A binder to this site on the WYL domain-containing protein from Actinomycetes has to reconcile several kinds of chemistry. A short helix exposes nonpolar side chains, the adjoining loop carries opposite charges side by side, and the strand that follows offers backbone groups for hydrogen bonding. Burying such a surface means covering its hydrocarbon while replacing the water that its polar atoms give up. All structures and binding effects described here come from calculation, with none measured by experiment.

The target sequence is: MNTWPCQAEVILDRPAHEVIPYVRDGLVEALDSSRSRLQLGAWSWAGLAATLARWDADIEVVSPAELRAAFADLADRAKRAAGSGPAVRPLGE

The starting design, a 90-residue minibinder, is: PSLEEYEHMAQQNTNQYKNLTKLRKKDGLSKEDKKAILQRFKDLLKEIEEAIKIHKEAVKEFPELQKDLEALKEYAKEIKKIIKEDEANQ

The binder lays its first helix across the site, with support from a loop and its second helix. Each mutant is compared with the parent, meaning the best design up to that point. Mutations are always in the binder.

## Mutant 1: position 13

N to L at position 13 sharply reduces predicted binding. N13 lies in the first helix and has no persistent contact with the target, yet the mutant cannot be placed reliably. The contacts leave this loss unexplained.

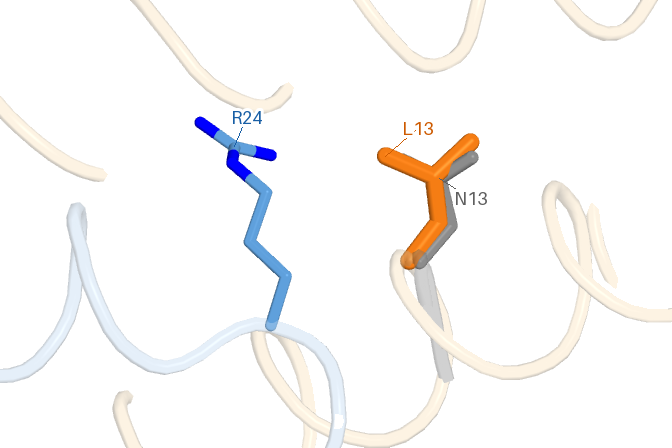
N to L at position 13 near target R24, overlaid on the parent's pose, with the old side chain gray, the new one orange and target residues blue. In every panel, a dashed line is a polar contact in that particular model; some don't hold up in repeat predictions, and the text doesn't count them.

## Mutant 2: positions 15 and 23

N to Q at position 15, with L to K at position 23, ranks far lower. In the parent's first helix, N15 hydrogen-bonds to the backbone of target R24, and L23 rests against target A16, H17 and I20. The mutant has no dependable binding mode. Either lengthening the amide or charging a nonpolar contact could be responsible.

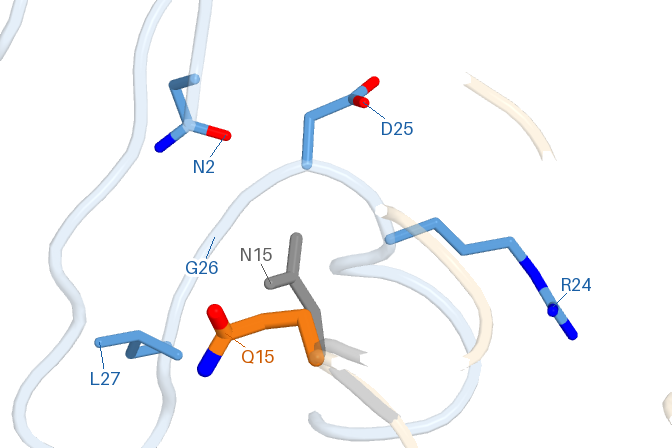
N to Q at position 15, overlaid on the parent's pose, with target N2, R24, D25, G26 and L27.

## Mutant 3: positions 12 and 23

The pairing of Q to S at position 12 and L to D at position 23 is strongly disfavored by the calculation. Q12, in the first helix, lies against target R24 and D25 and hydrogen-bonds to the latter. Serine may fall short of that partner, while aspartate would be costly to bury in place of L23. No convincing complex emerges, and the two effects cannot be separated.

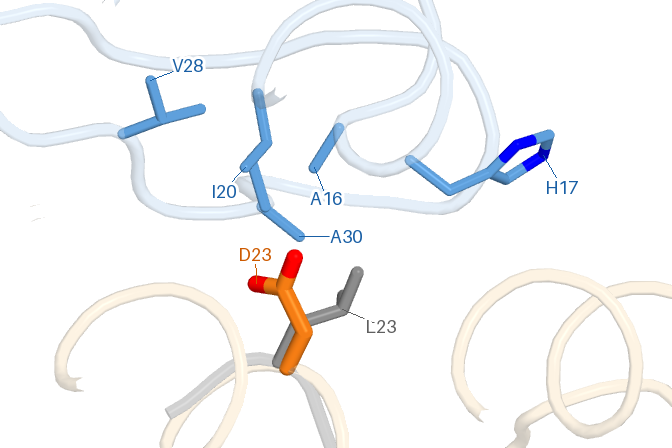
L to D at position 23, overlaid on the parent's pose, with target A16, H17, I20, V28 and A30.

## Mutant 4: position 36

With A to I at position 36, predicted affinity increases. The alanine, in the second helix, only grazes target H17, whereas isoleucine settles against it. The larger side chain probably fills spare room beside the ring, outweighing the loss of binder H8's packing against target D25. This mutant becomes the parent.

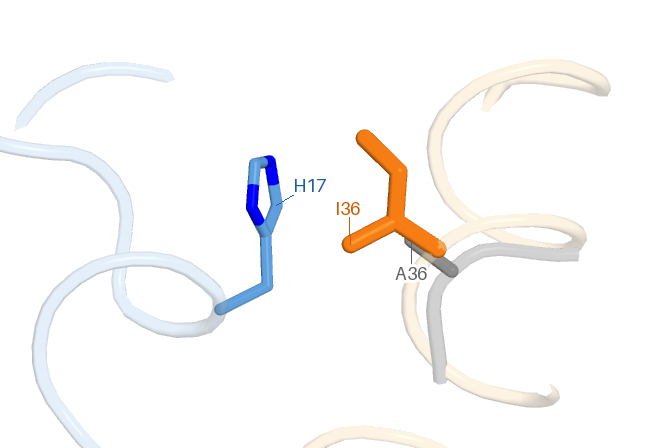
A to I at position 36, beside target H17.

## Mutant 5: position 15

N to K at position 15 is predicted to destabilize the complex severely. In the current parent, N15 touches target L27 as well as bonding to the R24 backbone. With lysine, the binder's placement is uncertain, suggesting that a long, charged chain substitutes poorly for a compact amide.

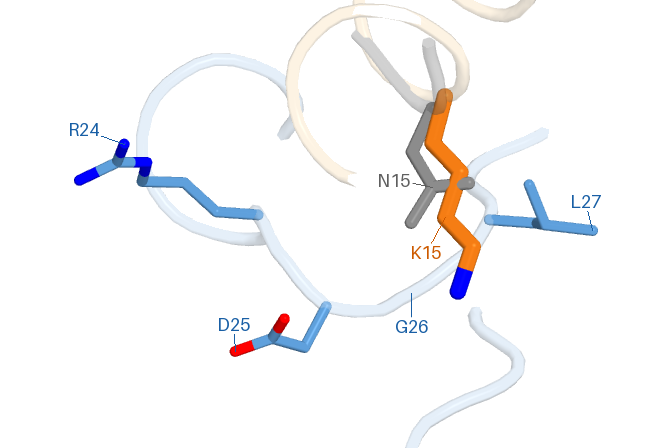
N to K at position 15, overlaid on the parent's pose, with target R24, D25, G26 and L27.

## Mutant 6: position 16

Predicted binding is greatly reduced by Q to E at position 16. This first-helix glutamine contacts target I20 and hydrogen-bonds to the backbone of I20 and V23. Glutamate has nearly the same shape but cannot donate hydrogen bonds to backbone carbonyls, a likely reason why the model finds no reliable arrangement.

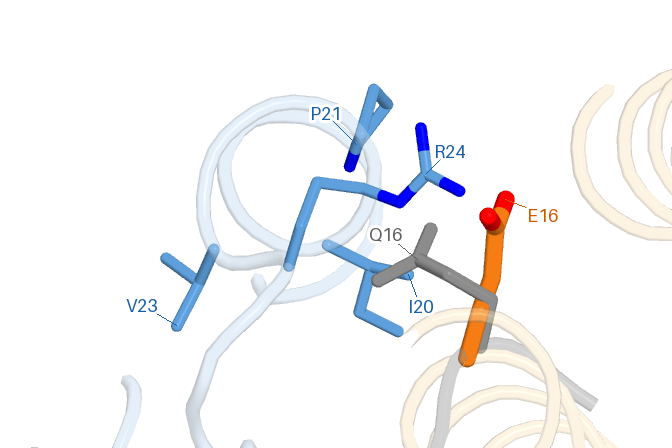
Q to E at position 16, with target I20, P21, V23 and R24.

## Mutant 7: positions 37 and 47

Combining I to T at position 37 with E to S at position 47 brings a steep decrease in predicted affinity. Both lie in the second helix, where I37 makes no lasting target contact and E47 forms a salt bridge with target R24. The mutant's pose is unresolved. Serine removes the charge pair, but threonine might also disturb the binder's own packing.

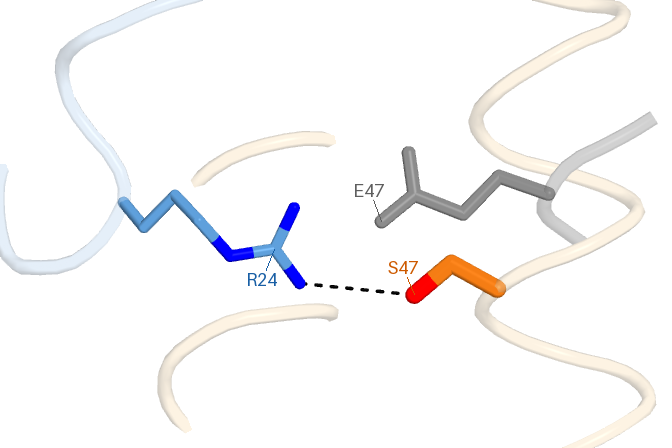
E to S at position 47, beside target R24.

## Mutant 8: positions 12 and 23

Q to W at position 12, together with L to S at position 23, ranks well below the parent. Tryptophan puts a bulky ring where glutamine bonds to target D25, and serine withdraws hydrocarbon from target A16, H17 and I20. Either could explain the lack of a well-defined complex.

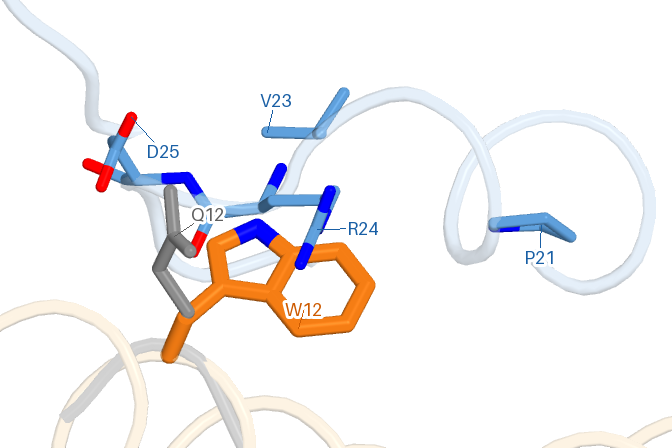
Q to W at position 12, overlaid on the parent's pose, with target P21, V23, R24 and D25.

## Mutant 9: position 26

The calculation heavily disfavors K to I at position 26. K26, in the loop after the first helix, only brushes target A30, and so light a contact does not explain why the mutant lacks a credible pose. A branched side chain may suit the loop's conformation poorly.

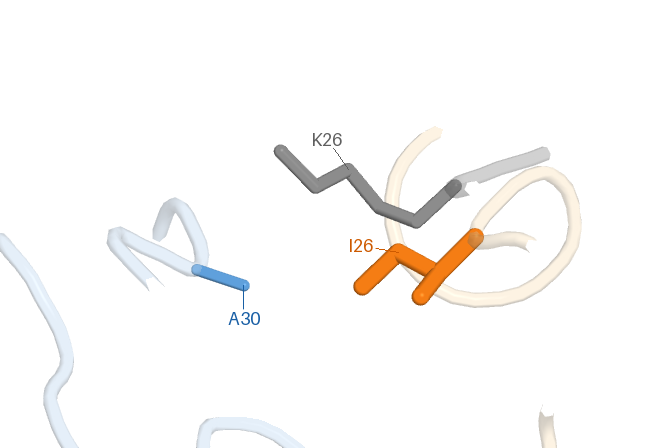
K to I at position 26, beside target A30.

## Mutant 10: position 47

E to N at position 47 lowers predicted affinity substantially. Asparagine is shorter than glutamate and neutral, so it cannot keep the salt bridge to target R24, and the docking becomes uncertain. With no accompanying mutation, this result points more directly to the value of the charge pair.

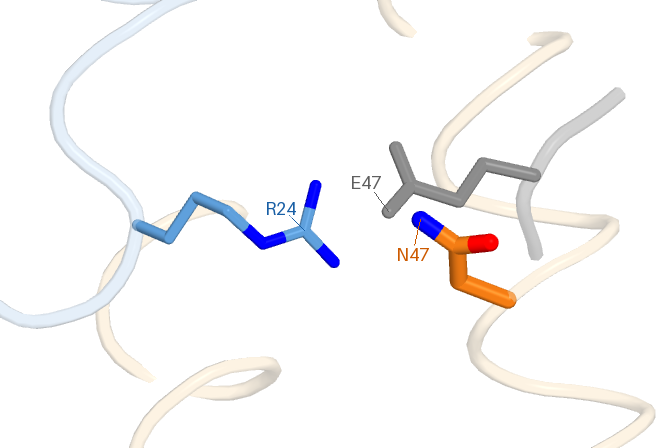
E to N at position 47, beside target R24.

## Mutant 11: position 23

For L to H at position 23, predicted binding is much reduced. Histidine still meets target A16, H17 and I20, and the binder even gains contacts, from H8 to target W4 and from K18 to target L27. These contacts do not account for the decline. A flat, polar ring may simply match this patch less well than leucine.

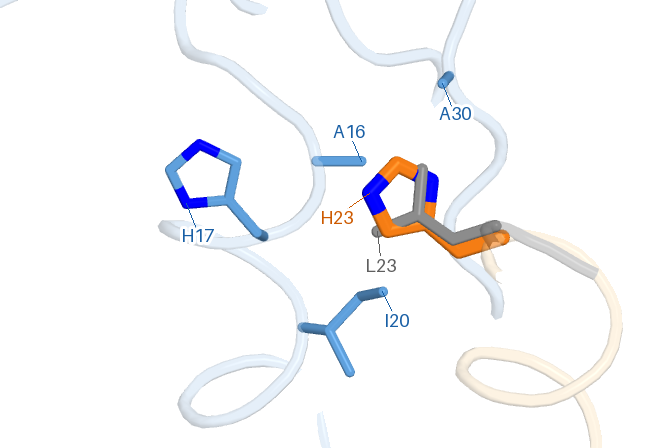
L to H at position 23, with target A16, H17, I20 and A30.

## Mutant 12: position 23

L to V at position 23 also ranks far lower. Valine keeps the nonpolar character, but no trustworthy pose results. Being shorter, it may fail to span target A16, H17 and I20 as leucine does, which implies that shape matters alongside hydrophobicity.

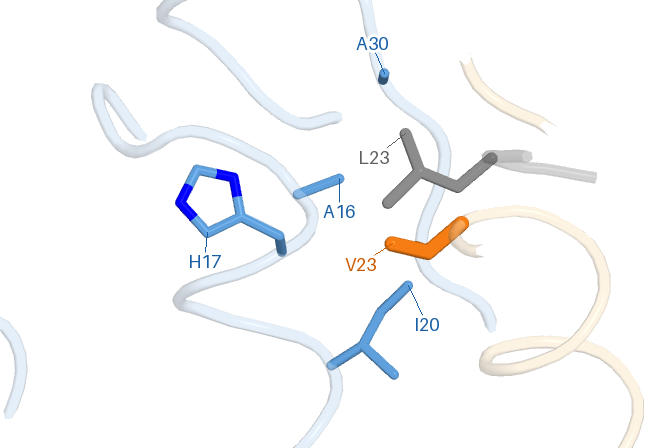
L to V at position 23, with target A16, H17, I20 and A30.

## Mutant 13: positions 15 and 40

N to Q at position 15, with R to Y at position 40, is predicted to destabilize the complex considerably. Q15 lies against target G26 and L27 but lacks asparagine's bond to the R24 backbone, and binder Q16 loses its bond to the V23 backbone. In the second helix, Y40 keeps arginine's hydrogen bond to the target H17 backbone and its contact with P21, and adds packing against H17. The lost bonds are a plausible cause, although neither mutation is tested alone.

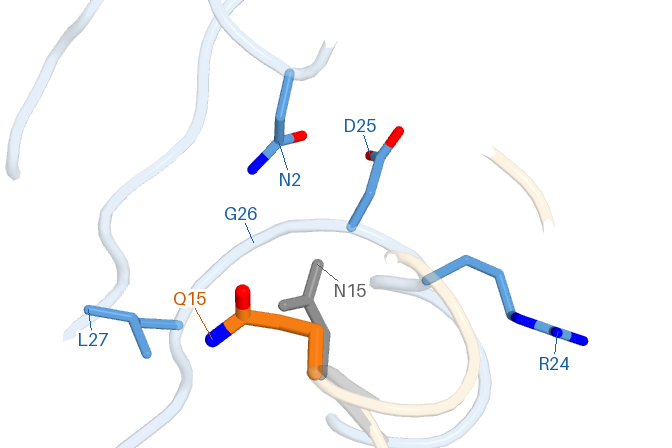
N to Q at position 15, with target N2, R24, D25, G26 and L27.

## Mutant 14: position 23

Predicted affinity decreases steeply with L to R at position 23. A long, charged side chain replaces leucine against target A16, H17 and I20, and the binder has no settled orientation. Like the other substitutions here, this suggests a patch that needs hydrocarbon of a particular size.

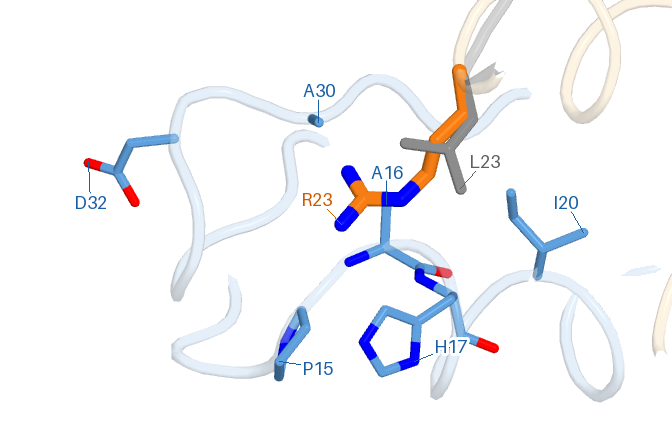
L to R at position 23, overlaid on the parent's pose, with target P15, A16, H17, I20, A30 and D32.

## Mutant 15: position 19

N to M at position 19 is strongly disfavored. From the first helix, N19 contacts target I20, L27 and V28 and hydrogen-bonds to the backbone of G26 and V28. Methionine is longer and cannot reproduce those bonds, which may be why its complex is poorly defined.

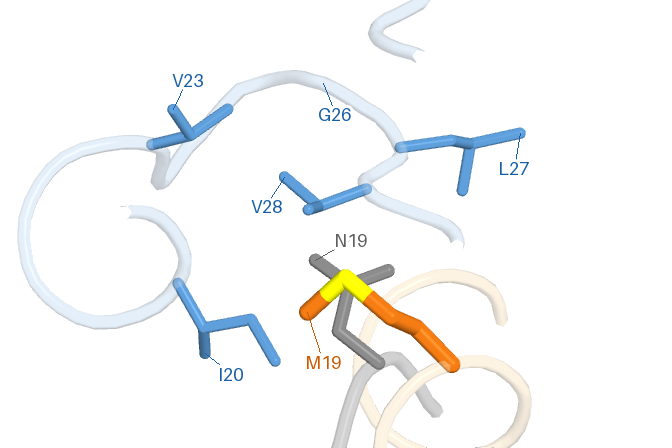
N to M at position 19, with target I20, V23, G26, L27 and V28.

## Mutant 16: positions 18 and 20

Predicted binding is improved by K to I at position 18 together with L to V at position 20, both in the first helix. K18 has no stable target contact, whereas I18 rests on target L27. V20 retains only a trace of leucine's contact with target I20. Binder R40 also loses its bond to the H17 backbone and sits near the like charge of target R24. The new nonpolar contact plausibly outweighs these costs, but neither mutation is isolated. Both pass into the new parent.

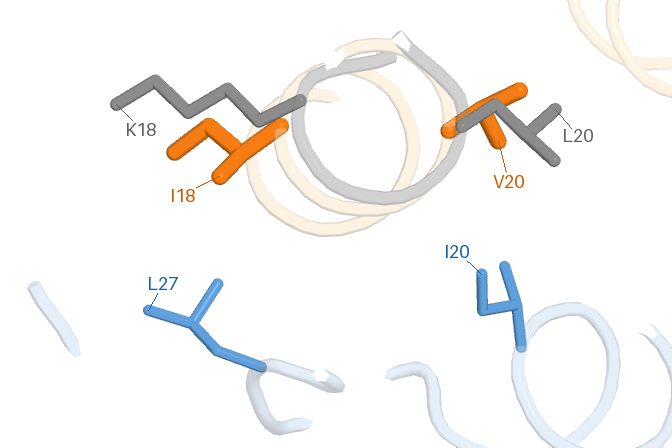
K to I at position 18 and L to V at position 20, with target I20 and L27.

## Mutant 17: position 19

N to Y at position 19 greatly reduces predicted binding, and the mutant cannot be docked with any certainty. Tyrosine has a hydroxyl, but its ring is probably too large for the space where asparagine reaches the backbone of target G26 and V28.

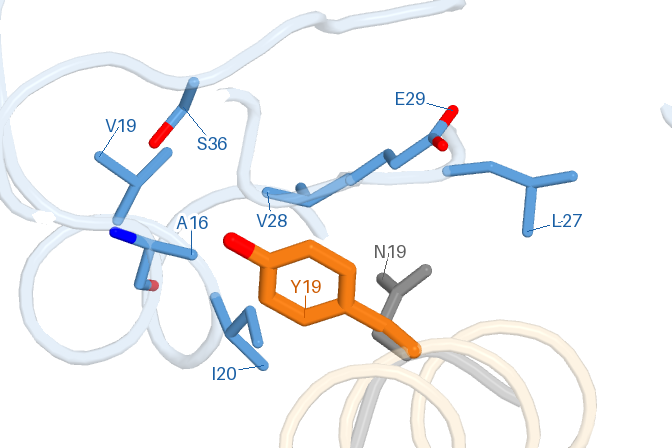
N to Y at position 19, overlaid on the parent's pose, with target A16, V19, I20, L27, V28, E29 and S36.

## Mutant 18: position 19

N to S at position 19 is predicted to stabilize the complex. Serine keeps the contact with target I20 and the hydrogen bond to the V28 backbone. It gives up the G26 bond and the packing against L27 and V28, and binder K22 no longer rests on target E29. These losses do not explain a gain, but alongside methionine and tyrosine, the result suggests a tight space suited to a small polar group. The mutation is retained.

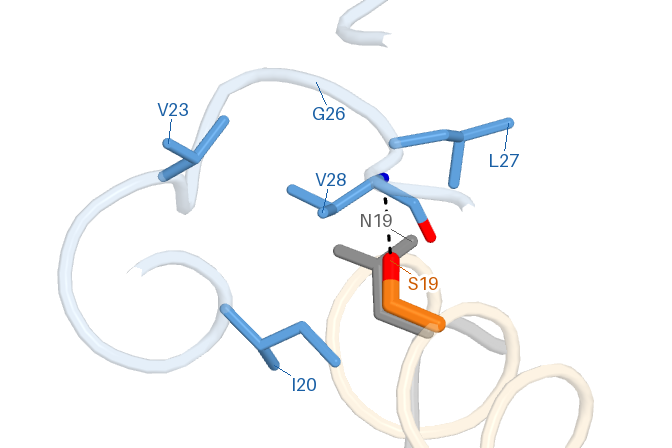
N to S at position 19, with target I20, V23, G26, L27 and V28.

## What the target asks of a binder

The best design overall carries I18, S19, V20 and I36. It ranks far above the starting design, and its interface is modelled with confidence.

Its sequence is: PSLEEYEHMAQQNTNQYISVTKLRKKDGLSKEDKKIILQRFKDLLKEIEEAIKIHKEAVKEFPELQKDLEALKEYAKEIKKIIKEDEANQ

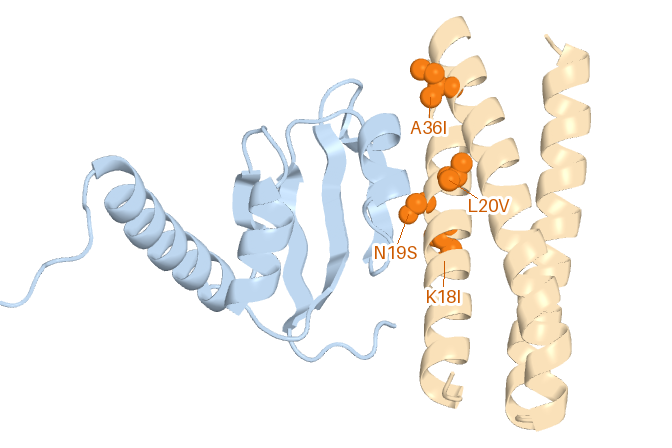
The final complex, with the target pale blue, the binder pale orange and side chains that differ from the start as orange spheres.

The predictions favor a first helix whose neutral polar side chains bond to the target's backbone: N15 to R24, Q16 to I20 and V23, and a small residue, S19, to V28. Binder H8 and Q12 add hydrogen bonds to target D25, although their individual worth is untested, and an acidic residue at position 47 pairs with target R24.

Around these bonds, the calculation favors closely fitted hydrocarbon: leucine at position 23 against target A16, H17 and I20, isoleucine at 36 against H17, and isoleucine at 18 against L27, the last assessed only alongside V20. It disfavors charge at positions 15 and 16, bulk at 19, a neutral residue at 47 and every tested replacement of L23. Added hydrophobicity is not favored everywhere, since leucine at 13 and isoleucine at 26 both sharply reduce predicted binding at positions that scarcely meet the target.